The binder covered a largely helical patch on the STAS domain of a Marinomonas sulfate transporter/antisigma-factor antagonist, where greasy side chains lie among serines and aspartates. The binder itself was a helical miniprotein of 86 residues. All structures and binding outcomes here were predicted, and none was measured.

Target sequence: MINCVKRDGVATIEIQGAFDFSCHKGFTEAIEKLKAEEVVRVDLSQTTYLDSSALGMLILLRDHVKVVNGSVVLFSPDETVNNALKMANFDRLFKIER

Starting binder: NDEEEEVSESMLQLAEAYKDLFETGLFDKIMDDFKKEYEKNGTITKDVVRKILEKYRDENGKFSREQLDLLVDAMFEEFMKYIKNN

This is the structural model for those sequences.
């Protein structure tokens, strides 16, 4: 399940449960609603799993946000999700916060 | 080490391929073709998945051969999960 919340110039995309290709429509819709926010936060605190399609969605988000000089922050991944991100070297592409 | 570097590069290539599928709208078309094959035959194989992906690669000029190979394995696995959950 994907929710997008905007507050104080930050857009937060919340991902609950599996972050897999079933999320692509909701994630793409969230990207289309962005309005040049300085920071887009992907809240992974309730994310249980991500697959390679989720990595593709994150790259899509980063490319979109980069065009308007924003940045993407990945927030609060658990050990499983964080390990998957590190295996893809996404810690080099994104700031990962706890 | 070289094996970890190769895995990371492959994962990035696969992620880029998925990004292209989402960006171009091909993902939904490919998933519809997978569903049609599954409904018709009661199953789908990696060979059929590859054949479908090759069709869209030929029509659109996307995905390197390496990206195609990675997509076949990943999309087959994810489609089988999707069918079992739906």

At the start, the binder's first helix ran from the target's M87 and A88, across its S52 to D63 stretch, to its H24. The second and fourth helices gathered around the target's F21. Every mutation below was made in the binder, on the best design so far.

Introducing E16Y raised predicted binding. Both the old glutamate and the new tyrosine rested against the target's I59, but an aromatic ring probably makes a better cover for that hydrocarbon side chain than a carboxylate does. Nearby, binder K19 also settled against the target's D63. Y16 was carried forward.

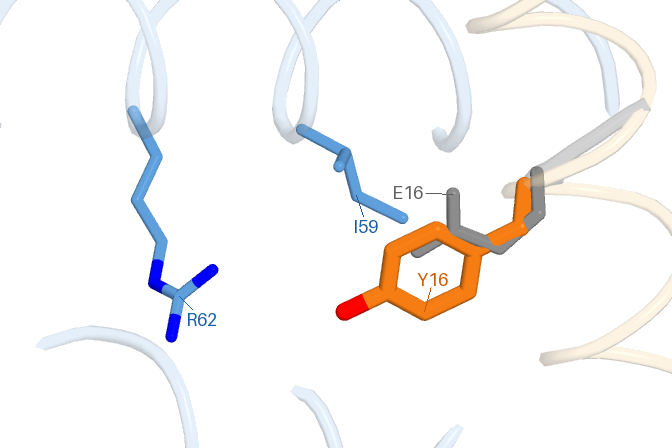
E16Y near the target's I59 and R62, with the old side chain gray, the new one orange and target residues blue. The close-ups each come from a single predicted structure, whose polar contacts are dashed; only those that persist from model to model count as bonds in the text.

In a word, the prediction for K19F was neutral. The lysine had lain across the target's G56, I59 and L60 and formed a salt bridge with D63. Phenylalanine still touched I59, L60 and D63 but gave up G56 and the bridge. Extra nonpolar surface may have offset the lost charge pair. K19 stayed.

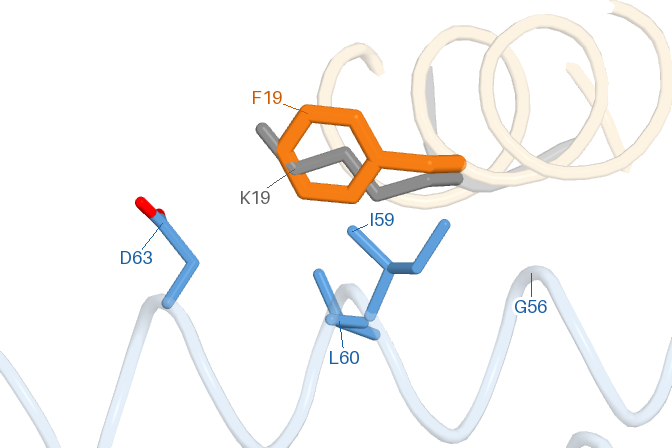
K19F with the target's G56, I59, L60 and D63.

Against the best design so far, E78D+K81R was computed to favor binding. On the fourth helix, D78 kept the glutamate's contacts with the target's F21 and D51, including the awkward closeness of like charges. Where K81 had only grazed the target's Y49, arginine leaned on it and formed a hydrogen bond. That is a plausible source of the gain, though neither mutation was tested alone. Both were kept.

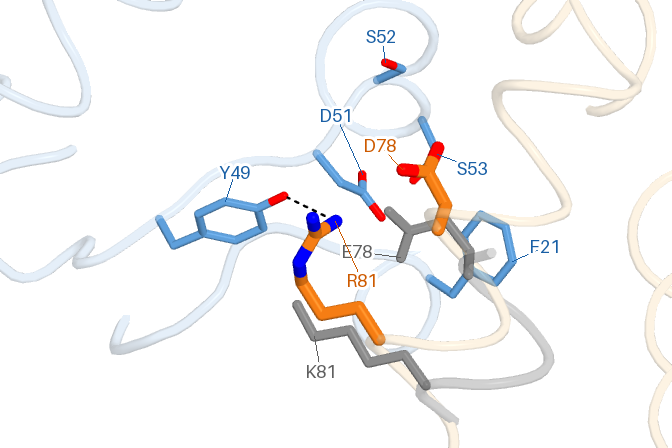
E78D+K81R with the target's F21, Y49, D51, S52 and S53.

L14N+A15S+Y16Q+K19S lowered predicted binding. In the binder's first helix, N14 and Q16 now only brushed the target's S52 and I59, respectively, while S15 remained on its L55. S19 was too short to reach the target's L60 or D63. Making this face more polar probably stripped away useful packing, along with the salt bridge.

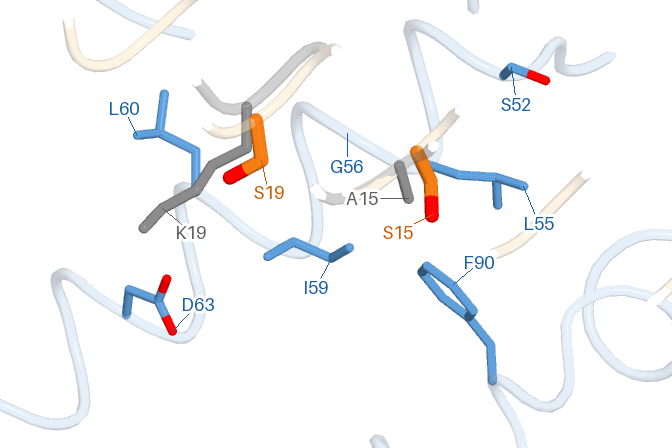
K19S and A15S with the target's S52, L55, G56, I59, L60 and D63.

For L14D+K19P+D78Y+Y82I, the computed verdict was much worse. The original residues had met the target at S52, around D63 and around F21, but the variant could not be placed reliably, so its contacts are unknown. A mid-helix proline removes a backbone hydrogen bond, making P19 one suspect among several.

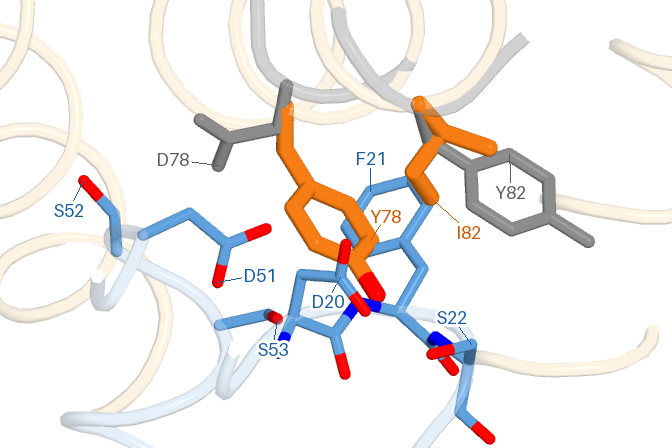
D78Y and Y82I, laid onto the earlier design's pose, with the target's D20, F21, S22, D51, S52 and S53.

Compared with the best design so far, F22K+F79I came out strongly negative for predicted binding. Binder F22 had filled the space among the target's H24, S53, G56 and M57, whereas lysine only skimmed H24, T28 and L60. I79 actually made firmer contact with the target's F21. Losing the packing at position 22 seems the likelier cause, but the two mutations were not separated.

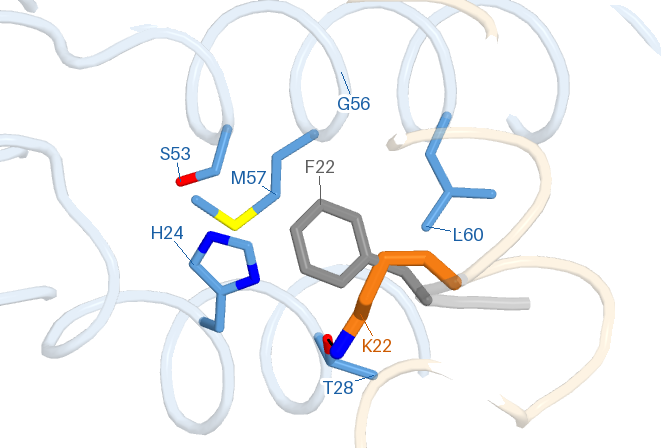
F22K with the target's H24, T28, S53, G56, M57 and L60.

Introducing M11L+F22L+K51E+M80L improved predicted binding. L11 covered the target's M87 and A88 as methionine had, and L22 retained only M57 of the phenylalanine's partners. Binder positions 51 and 80 had no lasting contact with the target before or after. Binder M75 came to rest on the target's F21, while R81 lost its hydrogen bond to Y49. These contacts do not readily explain the gain, which might reflect how the binder's own helices fitted together. All four mutations went forward.

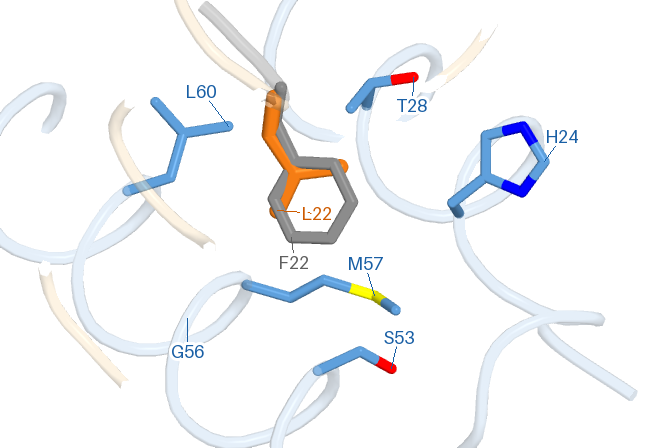
F22L with the target's H24, T28, S53, G56, M57 and L60.

The prediction for S8N+A15P+E23V+D78E was, in short, far worse. N8 traded serine's hydrogen bond with the backbone of the target's M87 for bonds to N89 and R92, and E78 gained bonds to its S52. P15 touched the target's L55 and F90, but V23 nearly let go of L60, and binder L11 left M87 and A88. The proline may have distorted the first helix, at a cost the new hydrogen bonds could not repay.

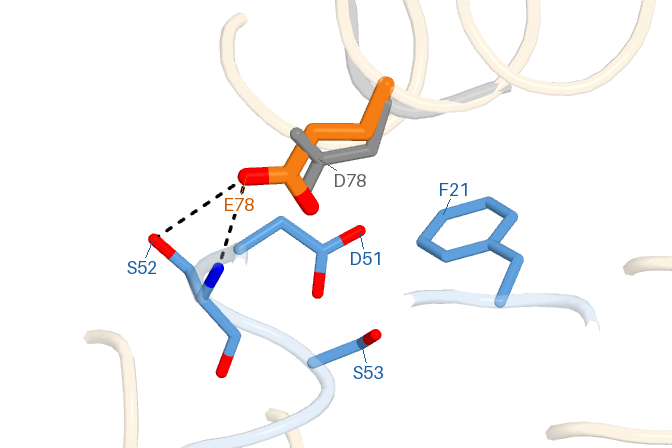
D78E with the target's F21, D51, S52 and S53.

Set against the best design so far, M75K was computed to be very unfavorable. Methionine had packed against the target's F21, whereas lysine hydrogen-bonded to its S52 and S53. Binder Y18, L22 and D28 also lost their respective contacts with the target's S52, M57 and H24. Here a single mutation was responsible, probably because burying a charge costs more than bonds to serines return.

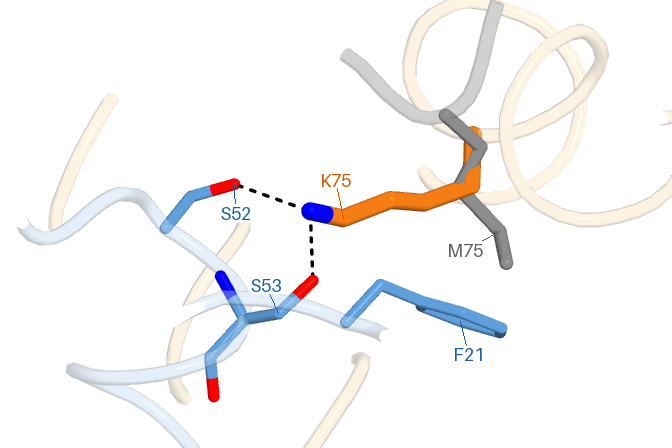
M75K with the target's F21, S52 and S53.

L11R+F27Y+F79I+Y82F sharply reduced predicted binding. R11 held the target's A88 but not M87, Y27 kept its F21 and H24, and F82 kept F21 but lost S22. I79 came away from the target's F21, as did binder Y18, M75 and D78. The loosened enclosure of that ring may account for the drop, although no single mutation can be blamed.

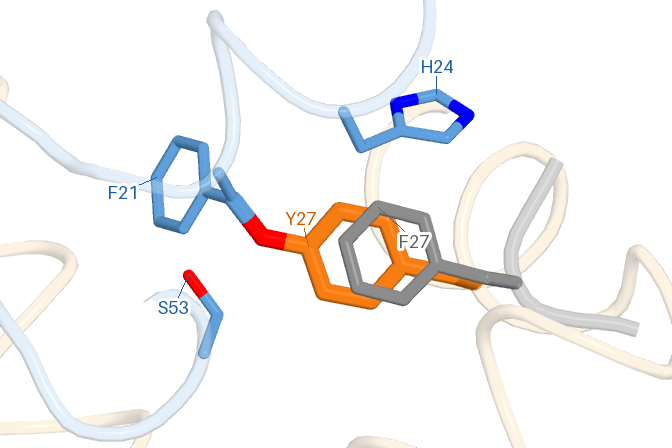
F27Y with the target's F21, H24 and S53.

Summed up briefly, E3A+M75K was predicted to be much worse. Binder position 3 made no regular contact with the target as either residue. K75 again exchanged the target's F21 for hydrogen bonds with S52 and S53, and binder Y18 again left S52. Since M75K had done similar damage alone, it was very likely the cause here.

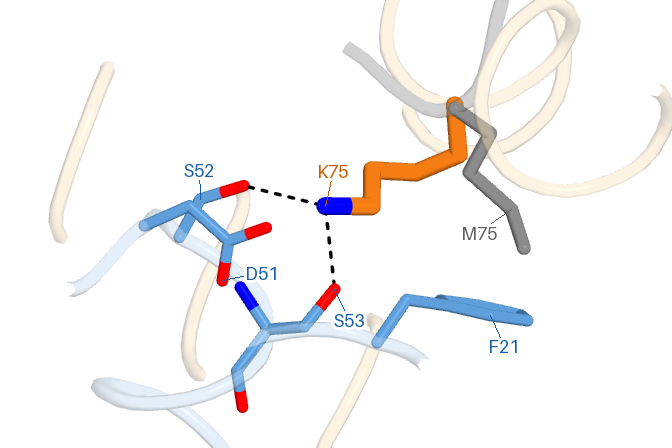
M75K with the target's F21, D51, S52 and S53.

Relative to the best design so far, D47A was essentially flat for computed binding. The position lies on the binder's third helix, where neither aspartate nor alanine engaged the target, so removing the charge presumably changed little at the interface. D47 was retained.

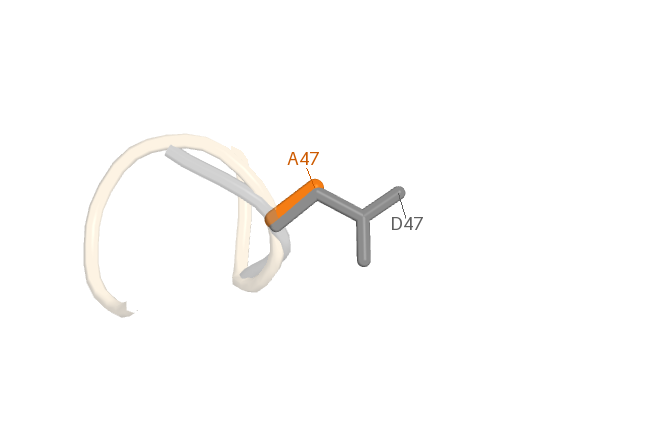
D47A, with no target residue close enough to be drawn.

Introducing L11F+L22Y+D28H+D78E weakened predicted binding. F11 kept the target's M87 and A88. Y22 spread beyond its M57 to H24, G56 and L60 and bonded to the S53 backbone, while E78 bonded to S52. However, H28 lost the aspartate's hydrogen bond to the target's H24, and binder K19 and F79 slipped off the target's G56 and F21. The larger side chains may have gained contacts by displacing their neighbors.

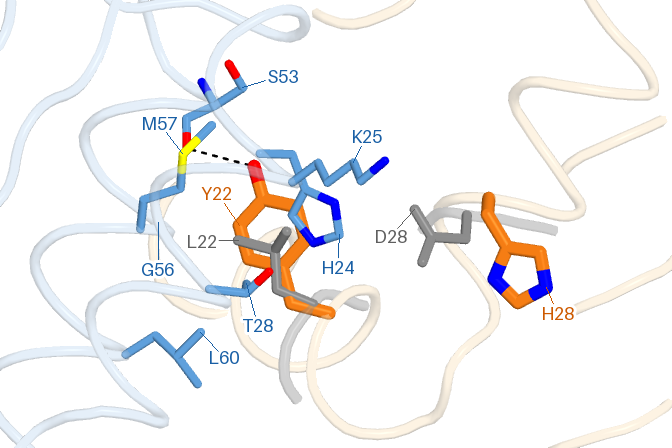
L22Y and D28H with the target's H24, K25, T28, S53, G56, M57 and L60.

The one-word forecast for L22Q+D78V+F79W+Y82N was worse. Q22 hydrogen-bonded to the backbone of the target's S53 and M57, and V78 removed the like-charge pairing with its D51. N82 still touched the target's F21, but W79 did not, and binder Y18 and M75 lost it too. Thinner packing around that ring may have outweighed any electrostatic benefit.

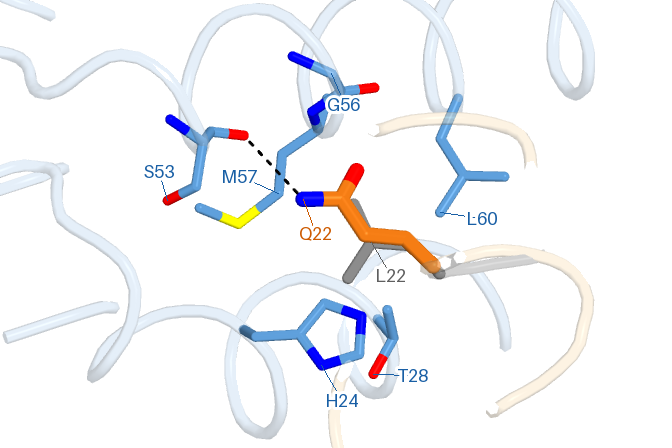
L22Q with the target's H24, T28, S53, G56, M57 and L60.

Weighed against the best design so far, M31Y+E59R was negative for computed binding. Binder position 59 stayed clear of the target. Y31 touched the target's F21 as methionine had, but binder Y18, M75 and D78 all lost that contact. A rigid ring in place of a flexible chain may have crowded them out.

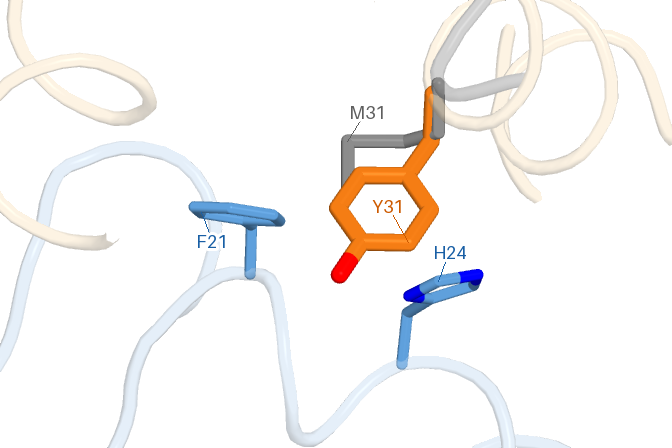
M31Y with the target's F21 and H24.

S8Y+M31W+M75R+Y82F greatly lowered predicted binding. Serine had bonded to the backbone of the target's M87, and the other three residues had all touched its F21. No trustworthy arrangement of the new complex emerged, leaving no contacts to compare. R75 is a reasonable suspect, given how lysine had fared there, though the bulk of Y8 or W31 could also have mattered.

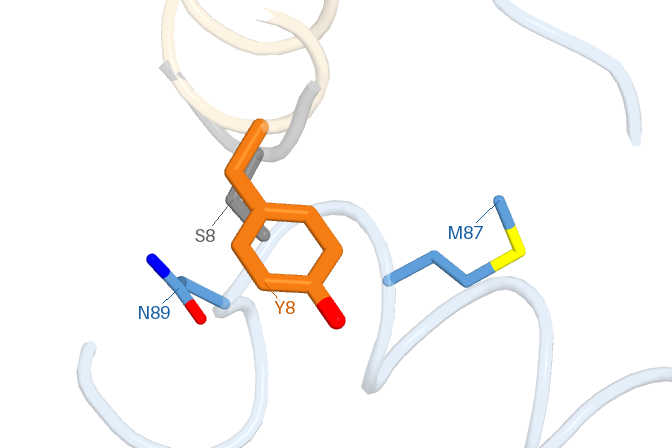
S8Y with the target's M87 and N89.

The best design overall came from the M11L+F22L+K51E+M80L variant, which also carried E16Y and E78D+K81R. It was predicted to bind far better than the starting binder, with a confidently modelled interface.

Final binder: NDEEEEVSESLLQLAYAYKDLLETGLFDKIMDDFKKEYEKNGTITKDVVREILEKYRDENGKFSREQLDLLVDAMFEDFLRYIKNN

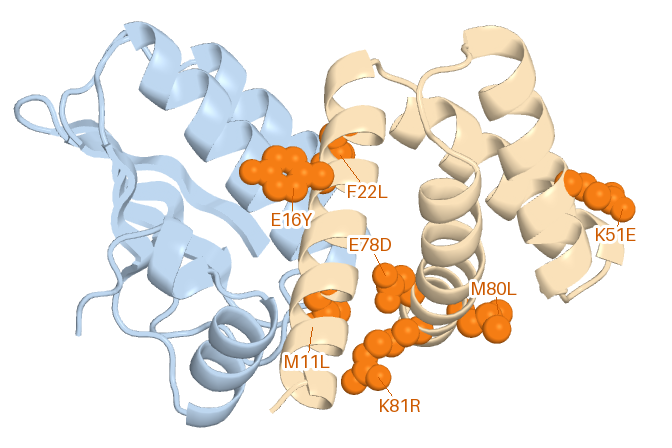
The final complex, with the target pale blue, the binder pale orange and side chains that differ from the start shown as orange spheres.

For this target, the predictions favored a close, largely nonpolar enclosure of F21, built from binder Y18, F27, M31, M75, F79 and Y82. Position 75 gave the clearest lesson, preferring methionine to a positive charge. Along the first helix, the favored design placed leucine at 11 over the target's M87 and A88, alanine at 15 on its L55, tyrosine at 16 on its I59 and leucine at 22 on its M57. At 19, lysine and phenylalanine, both able to reach the target's I59 and L60, served about equally.

The favored polar contacts were binder S8 with the target's M87 backbone, D28 with its H24 and K19 with its D63. Binder R81 lay against the target's Y49, and D78 was tolerated beside its D51. With less certainty, since these changes came in groups, the predictions argued against prolines in the first helix, small polar residues along its contact face, a charge at 22, bulkier residues at 31, and hydrogen bonds gained at the expense of packing.